# Editing a minibinder against a DUF4367 domain-containing protein

The starting design is a 77-residue minibinder whose strands and loops lie across a largely strand-built face of its target, a DUF4367 domain-containing protein from Bacillaceae.

Target sequence, possibly one domain of the protein: MKFKLTYLMLGLLVVLAACNSGGGSSTENQLETLKDNYPEVKTELEKLPEEFRNEITVPSKKSVPLDVSEVEAVAETKLKPYGMNFYYVEDEKRLNVSIKDQKGIDVSLGKDSNQELDNDINGYYSEGGGISKLMWLSENKNALYSIQGVVPPEQDSPFKKEEMVEIANSIIQQRK

Starting binder: MKKRYITNPRPFYDLDTFKPAKDADYVIVDLDEDEGTADVEVYDEDDNLIHEQTVEAPNDLGVIIEYDGKEFLILLA

Backbone model:
Amino acid sequence: MKFKLTYLMLGLLVVLAACNSGGGSSTENQLETLKDNYPEVKTELEKLPEEFRNEITVPSKKSVPLDVSEVEAVAETKLKPYGMNFYYVEDEKRLNVSIKDQKGIDVSLGKDSNQELDNDINGYYSEGGGISKLMWLSENKNALYSIQGVVPPEQDSPFKKEEMVEIANSIIQQRK
Amino acid sequence: MKKRYITNPRPFYDLDTFKPAKDADYVIVDLDEDEGTADVEVYDEDDNLIHEQTVEAPNDLGVIIEYDGKEFLILLA
């Protein structure tokens, strides 16, 4: 009886603490959070066909190695393939997230993927001159993802290969 | 290997100011990795070709063009 009551009290405290602290914030849709905080994200996304909009995923906030002061968004609808771009900005540093519609388009990453990602996805990583780039096809192959970390050439970059892989995997793990 | 990139002007940086090119709306870059060159076409919002240049492109990260008397970096996304 006494240890059962003790477990109930501990279980209740844990549940209350989890409800108060966890209120869905860590598991919320990252794209919906951007739309709430940056009105242009919603406006640009609405330019896209619904089928392509459903392919769009953004990195988890914690995977982005910037103190983000602004997120900009641009839909590319003048020419096919349609695209969506997100720019996470801290001063002169930025993370670019580019998504291209690949449905019905036979485009490859090129001859040599060189980076393993989550869910058996193989990506292409390249870096130089203050630019880090990582590209991959989504599991359903309907979206080409490309992320670029950019800093001025003489600055230390927060976008090492490991950070870029973490960003990519945060996107890949959100997609099912 | 040949690749085509179609991008908007926001990754299109004036190297001195990090501001987008005036009047540009989108850019088409045809990268030829075997030749180490890229053919760059810049368009305005009315789909007019406002600049065209072939540049050296030793990698697939970005290209530098001269436009309106300035140098611009175009990220290859």

The binder's Asn8, Arg10 and Pro11 gather around target Tyr87. Binder Asp25 and Asp47 form salt bridges with target Lys78, while binder Asp60 and Leu61 sit against target Lys133. Near the binder's tail, Leu73 and Leu75 cover target Ile131.

All structures and outcomes here are computed, with binding judged from predicted interface quality and never tested by experiment. Each design edits the best binder so far, called the parent.

## Design 1: Met8 and Gln10

Methionine goes in place of Asn8, which hydrogen-bonds to target Glu76 and Tyr87, and glutamine in place of Arg10, which pairs with target Glu72. Predicted binding is about the same, so the parent stays. Those polar links disappear, though Gln10 still rests on target Val74. The contacts do not explain why the losses cost so little.

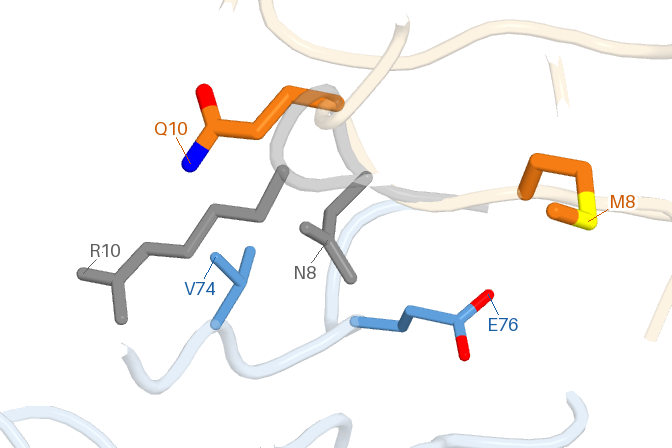
Met8 and Gln10 near target Val74 and Glu76, with the old binder overlaid on the new pose, old side chains gray, new ones orange and target residues blue. Throughout, dashed lines are the polar contacts of just the one model drawn; the text follows the consensus of the predictions, so the two can differ.

## Design 2: Val73 and Tyr76

This design has valine in place of Leu73, which touches target Ile131, and tyrosine in place of Leu76, whose backbone hydrogen-bonds to target Lys133. The pair is predicted to diminish binding. Both contacts fade, and binder Asp60 loses its salt bridge to target Lys133. Valine may be too short, or the ring may displace the tail.

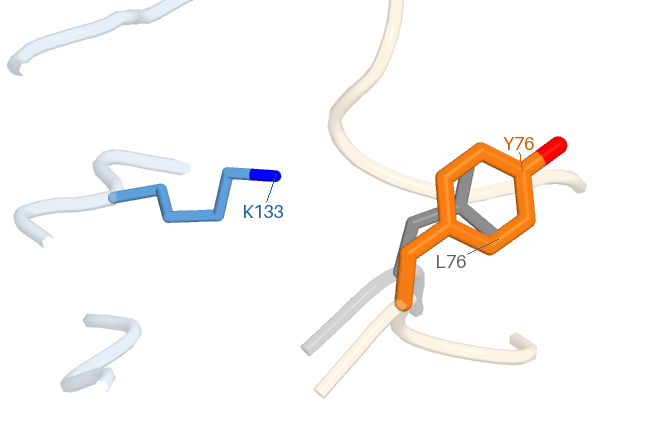
Tyrosine in place of Leu76, beside target Lys133.

## Design 3: Trp76 and Asn77

Tryptophan goes in place of Leu76, a backbone partner of target Lys133, and asparagine in place of Ala77, which grazes target Ser98, Ser146 and Gln148. Together they are predicted to impair binding. Trp76's backbone bonds to target Gln148 instead, Asn77 makes only glancing contacts, and binder Asp60 again loses its salt bridge. A bulkier tail may sit less comfortably.

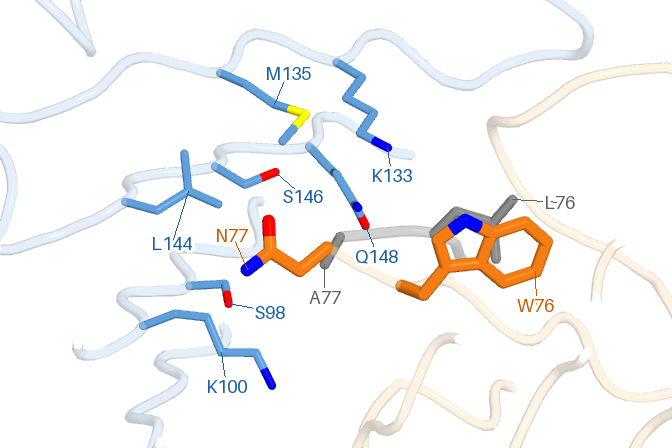
Trp76 and Asn77 among target residues including Lys133, Ser146 and Gln148.

## Design 4: Leu13 and Thr28

Here leucine is in place of Tyr13, which hydrogen-bonds to target Arg94, and threonine in place of Ile28, which brushes target Leu79. Predicted binding hardly changes, and neither edit is kept. Leu13 lies against Arg94 without the hydrogen bond, suggesting that bond is dispensable, and Thr28 has no lasting contact.

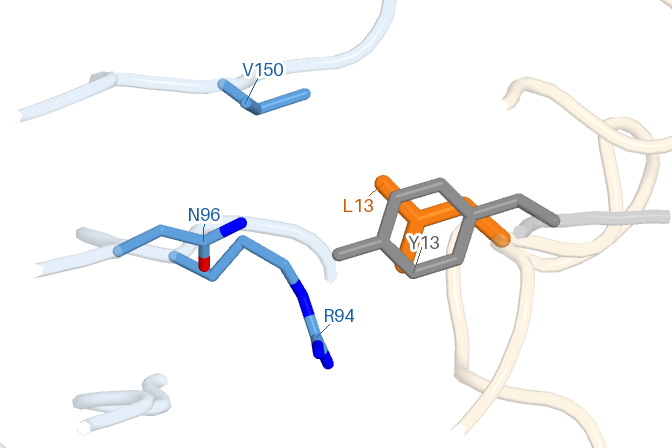
Leucine in place of Tyr13, with target Arg94, Asn96 and Val150.

## Design 5: Asp5, Arg7 and Phe60

The edits are aspartate in place of Tyr5, arginine in place of Thr7 and phenylalanine in place of Asp60. Tyr5 and Thr7 skim target Lys133 and Glu76 respectively, while Asp60 bonds to target Tyr124 and Lys133. The set is predicted to impair binding severely. The binder cannot be placed reliably, so there are no new contacts to read. Losing Asp60's polar links is one possible cause.

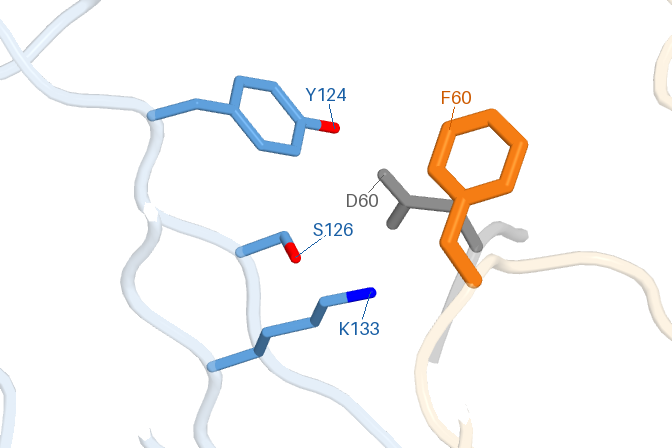
Phenylalanine in place of Asp60, with target Tyr124, Ser126 and Lys133.

## Design 6: Ser11 and Leu13

Serine goes in place of Pro11, which leans on target Tyr87, and leucine again in place of Tyr13, the partner of target Arg94. This combination is predicted to improve binding and becomes the parent.

Ser11 hydrogen-bonds to Tyr87, and Leu13 stays against Arg94. Elsewhere, binder Phe18 settles onto target Val151 and Pro152, and binder Ile28 onto target Leu79. Serine's hydroxyl and freer backbone may help the binder seat itself, though neither edit is tested alone.

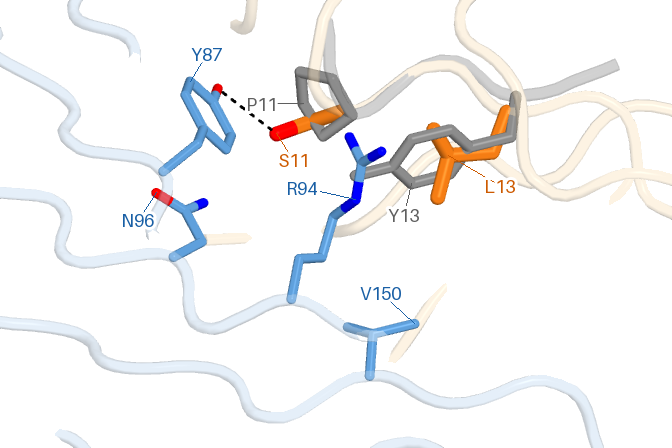
Ser11 and Leu13 with target Tyr87, Arg94, Asn96 and Val150.

## Design 7: Ser5 and Leu18

Next come serine in place of Tyr5, lightly touching target Lys133, and leucine in place of Phe18, which covers target Val150, Val151 and Pro152. They are predicted to diminish binding. Ser5 has no stable contact, Leu18 no longer covers Val150, and binder Ile28, Glu45 and Ala77 lose contacts too. The nonpolar patch may prefer a broad ring.

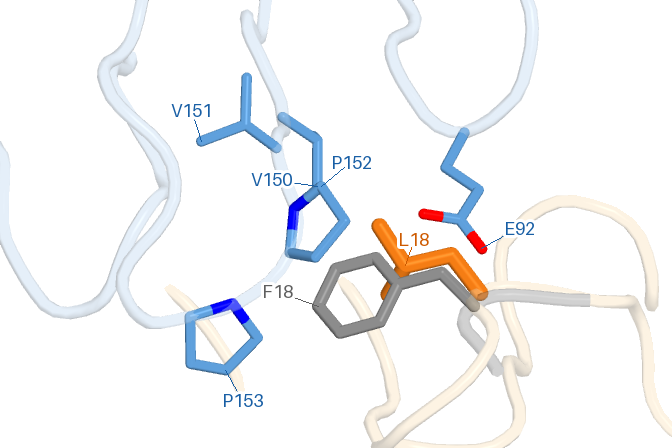
Leucine in place of Phe18, near target Glu92 and Val150 through Pro153.

## Design 8: Val13 and Arg26

Valine goes in place of Leu13, which rests on target Arg94, and arginine in place of Tyr26, which lies along target Lys78. The edits are predicted to impair binding. Val13 scarcely reaches Arg94, and Arg26 meets target Leu79 but brings positive charge close to Lys78. Shorter reach and repulsion could both contribute.

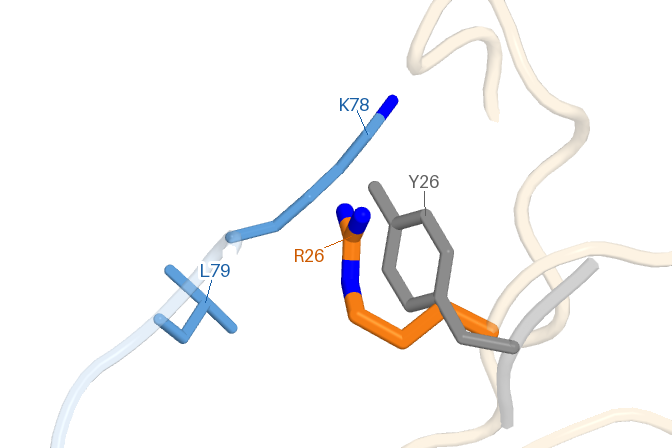
Arginine in place of Tyr26, beside target Lys78 and Leu79.

## Design 9: Tyr10 and Lys61

This design puts tyrosine in place of Arg10, now paired with target Glu40 and Glu72, and lysine in place of Leu61, nestled against target Ser126 through Gly128, Ile131 and Lys133. It is predicted to diminish binding sharply. Tyr10 keeps the packing but loses the salt bridges. Lys61 adds hydrogen bonds to target Ser126 and Gln148, which may not repay the cost of confining a positive charge beside Lys133.

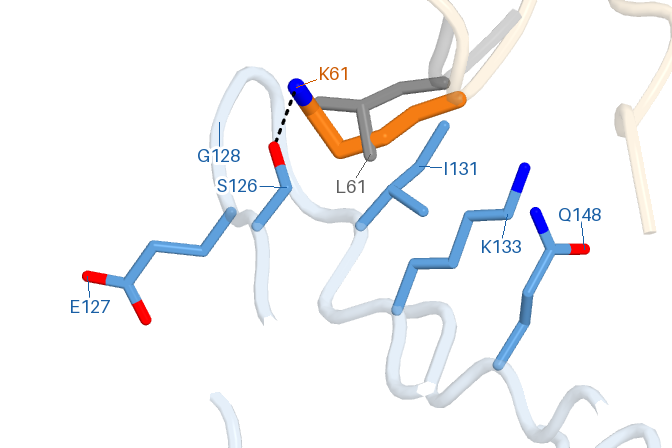
Lysine in place of Leu61, among target residues including Ser126, Ile131, Lys133 and Gln148.

## Design 10: Thr11 and Asn25

Threonine goes in place of Ser11, hydrogen-bonded to target Tyr87, and asparagine in place of Asp25, paired with target Lys78. These edits are predicted to impair binding. Thr11 touches Tyr87 without the bond, and neutral Asn25 gives up the salt bridge. Binder Asn8 and Glu45 also lose backbone bonds, suggesting that even similar side chains can unsettle this polar network.

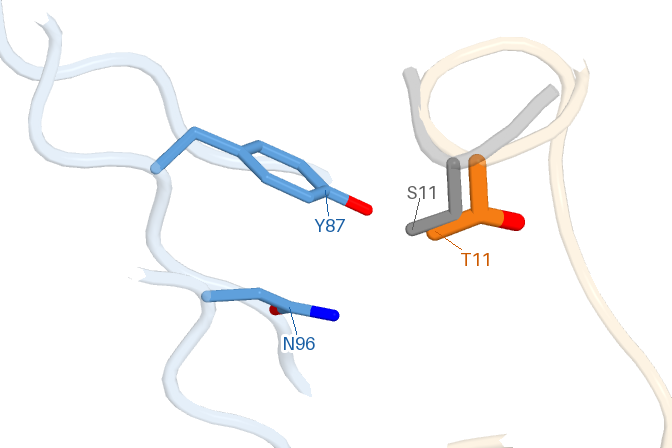
Threonine in place of Ser11, with target Tyr87 and Asn96.

## Design 11: Phe76 and Val77

The tail takes phenylalanine in place of Leu76 and valine in place of Ala77. In the parent, Leu76's backbone bonds to target Lys133 and Gln148, and Ala77's to target Ser146. The change is predicted to diminish binding. Phe76 keeps its backbone bonds, but Val77 loses the one to Ser146, perhaps because branching shifts the chain's end.

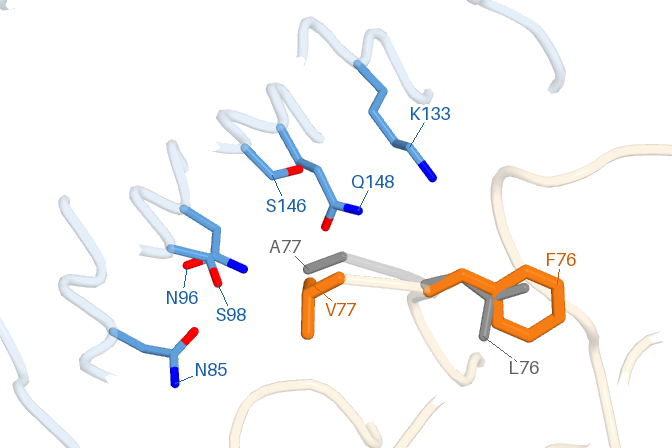
Phe76 and Val77 near target residues including Ser98, Lys133, Ser146 and Gln148.

## Design 12: His13 and Trp77

Histidine goes in place of Leu13, against target Arg94, and tryptophan in place of Ala77, the backbone partner of target Ser146. The pair is predicted to impair binding greatly. Trp77 spreads across target residues including Asn85, Tyr87 and Asn96, but the Ser146 bond is gone and His13 finds no regular partner. The added bulk may come at the expense of the fit elsewhere.

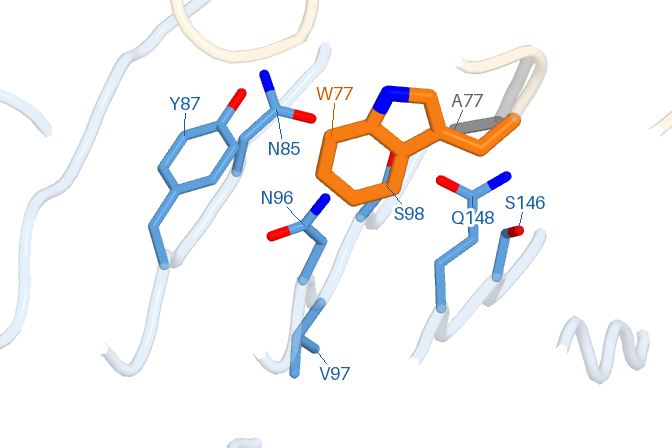
Tryptophan in place of Ala77, with target residues including Asn85, Tyr87, Asn96 and Ser146.

## Design 13: Pro45 and Phe60

Here proline is in place of Glu45, whose backbone bonds to target Lys78, and phenylalanine in place of Asp60, which in this parent has a salt bridge to target Lys111 and a backbone bond to target Lys133. The result is predicted to diminish binding steeply. All those links vanish, and Phe60 leans on target Ser126. Proline's restricted backbone and the missing negative charge are both plausible causes.

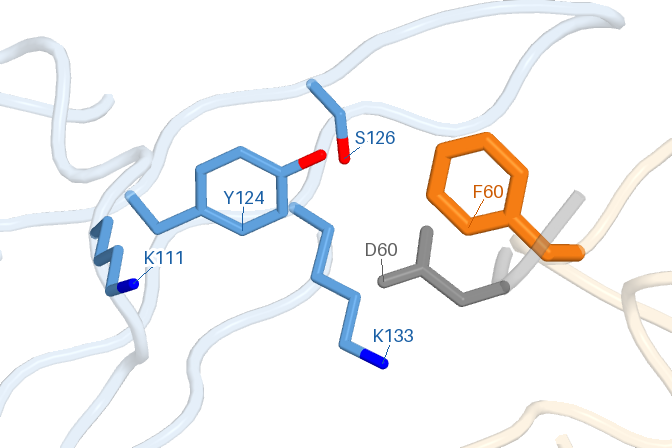
Phenylalanine in place of Asp60, with target Lys111, Tyr124, Ser126 and Lys133.

## Design 14: Phe61 and Phe75

Phenylalanine goes in place of both Leu61, beside target Ser126 and Ile131, and Leu75, on target Ile131 and Val150. This is predicted to impair binding by a wide margin. Phe61 loses Ser126 and Phe75 adds target Asn96, while binder Ile28 and Ala77 lose their holds. The rings may be too large to share the space around Ile131.

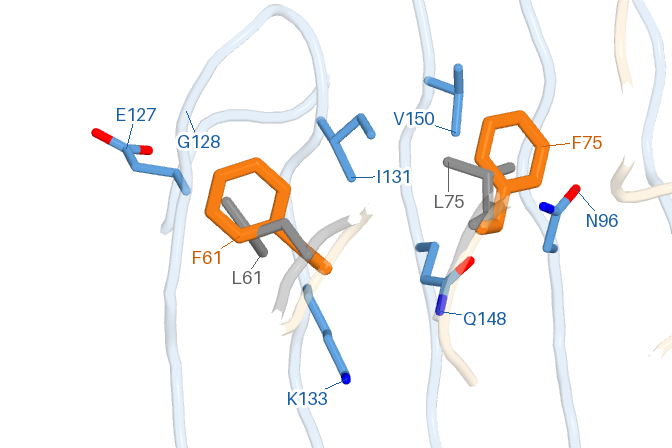
Phe61 and Phe75 around target residues including Asn96, Ile131, Lys133 and Val150.

## Design 15: Glu5 and Leu60

The edits are glutamate in place of Tyr5, which grazes target Lys133, and leucine in place of Asp60, the partner of target Lys111 and Lys133. They are predicted to diminish binding heavily. Leu60 keeps neither bond, Glu5 only brushes target Lys100, and binder Ile6 loses its backbone bond there. Every design lacking Asp60 fares much worse, which suggests it matters, although each carries other edits.

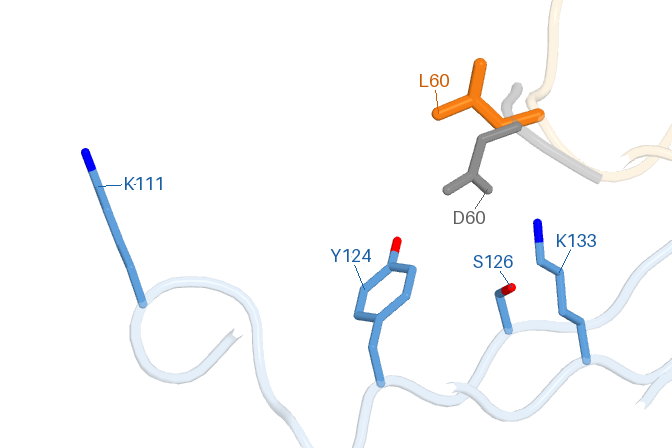
Leucine in place of Asp60, with target Lys111, Tyr124, Ser126 and Lys133.

## Design 16: Met12, Glu30 and Asp56

This design has methionine in place of Phe12, glutamate in place of Asp30 and aspartate in place of Glu56, all strand positions without sustained target contact. The trio is predicted to boost binding and becomes the parent. The new residues also stay off the target, while binder Tyr26 gains contact with target Leu79, and binder Asp60 with target Tyr124. Any effect is probably indirect, through the binder's fold.

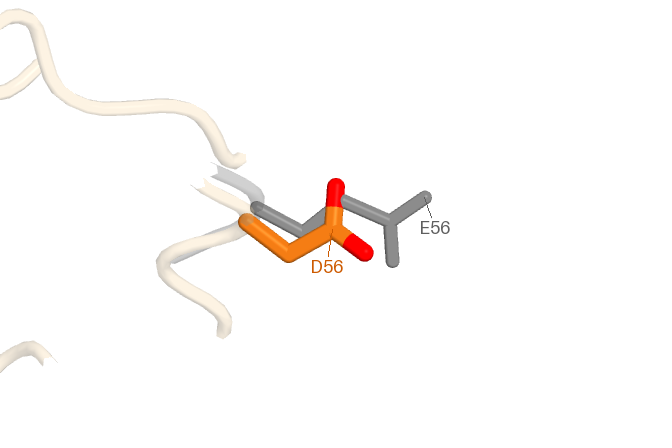
Aspartate in place of Glu56, with no target residue near enough to draw.

## Design 17: Ala8 and Asn47

Alanine goes in place of Asn8, bonded to target Glu76 and Tyr87, and asparagine in place of Asp47, paired with target Lys78. Together they are predicted to impair binding. Both new residues make only faint contact. Binder Arg10 also loses target Glu40, and binder Ser11 its bond to Tyr87, so the disturbance seems to spread along the loop.

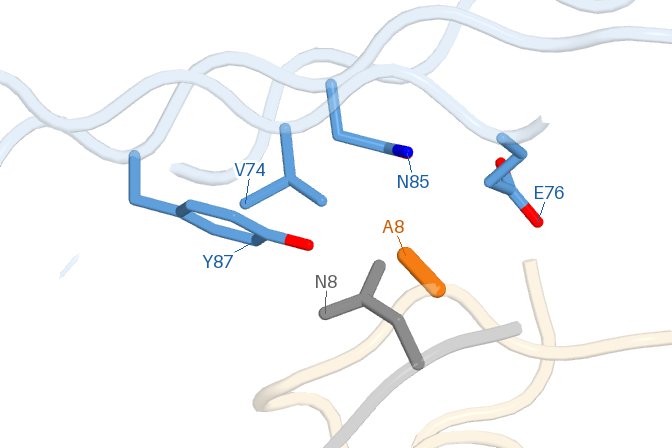
Alanine in place of Asn8, with target Val74, Glu76, Asn85 and Tyr87.

## Design 18: Ile3 and Arg31

Isoleucine goes in place of Lys3, which skims target Asp112, and arginine in place of Leu31, which has no lasting target contact. The edits are predicted to improve binding and are kept. Neither new strand residue engages the target, so the contacts leave the gain unexplained.

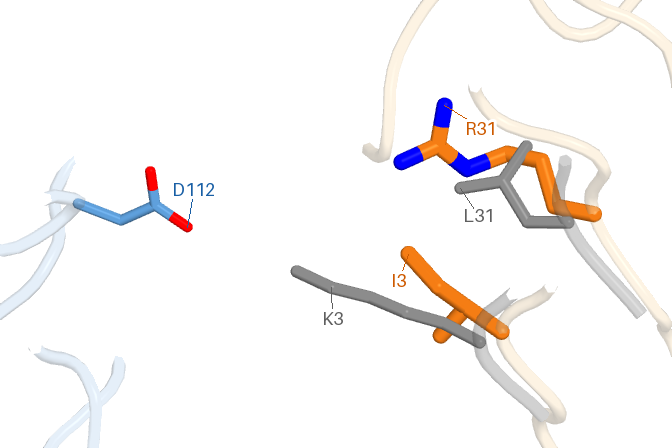
Ile3 and Arg31, with target Asp112.

## The resulting binder

Design 18 is the best overall, carrying Ile3, Ser11, Met12, Leu13, Glu30, Arg31 and Asp56. Together these edits are predicted to boost binding greatly over the start, and the interface is modelled with confidence.

Final binder: MKIRYITNPRSMLDLDTFKPAKDADYVIVERDEDEGTADVEVYDEDDNLIHEQTVDAPNDLGVIIEYDGKEFLILLA

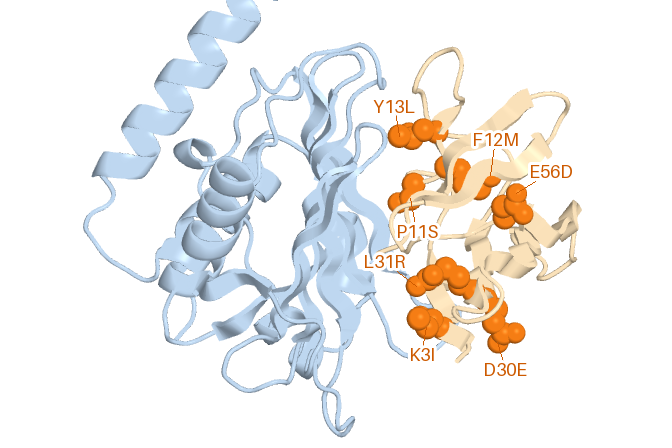
The final complex, with the target pale blue, the binder pale orange and side chains that differ from the start as orange spheres.

## What this target wants from a binder

Because edits always come in groups, preferences at single positions are inferences. The predictions favor acidic binder residues facing the target's lysines: Asp60 by target Lys133, and Asp25 and Asp47 by target Lys78. Around target Tyr87 they favor a polar binder loop, with Asn8 and Ser11 supplying hydrogen bonds and Arg10 reaching target Glu40 and Glu72, although Met8 with Gln10 is tolerated in the starting design.

Nonpolar contacts appear to depend on size. The favored binder has leucines at 61, 73 and 75 around target Ile131, Leu13 along target Arg94, Phe18 over target Val151 and Pro152, and Ile6 and Ile28 on target Leu79. It ends in Leu76 and a small Ala77, a tail that hydrogen-bonds through its backbone.

The predictions disfavor a bulkier tail, hydrophobic replacements for Asp60, paired rings at binder positions 61 and 75, and positive charge at 26 or 61 beside the target's lysines. They also favor exploring strand positions outside the interface, where edits can improve modelled binding while the main contacts stay in place.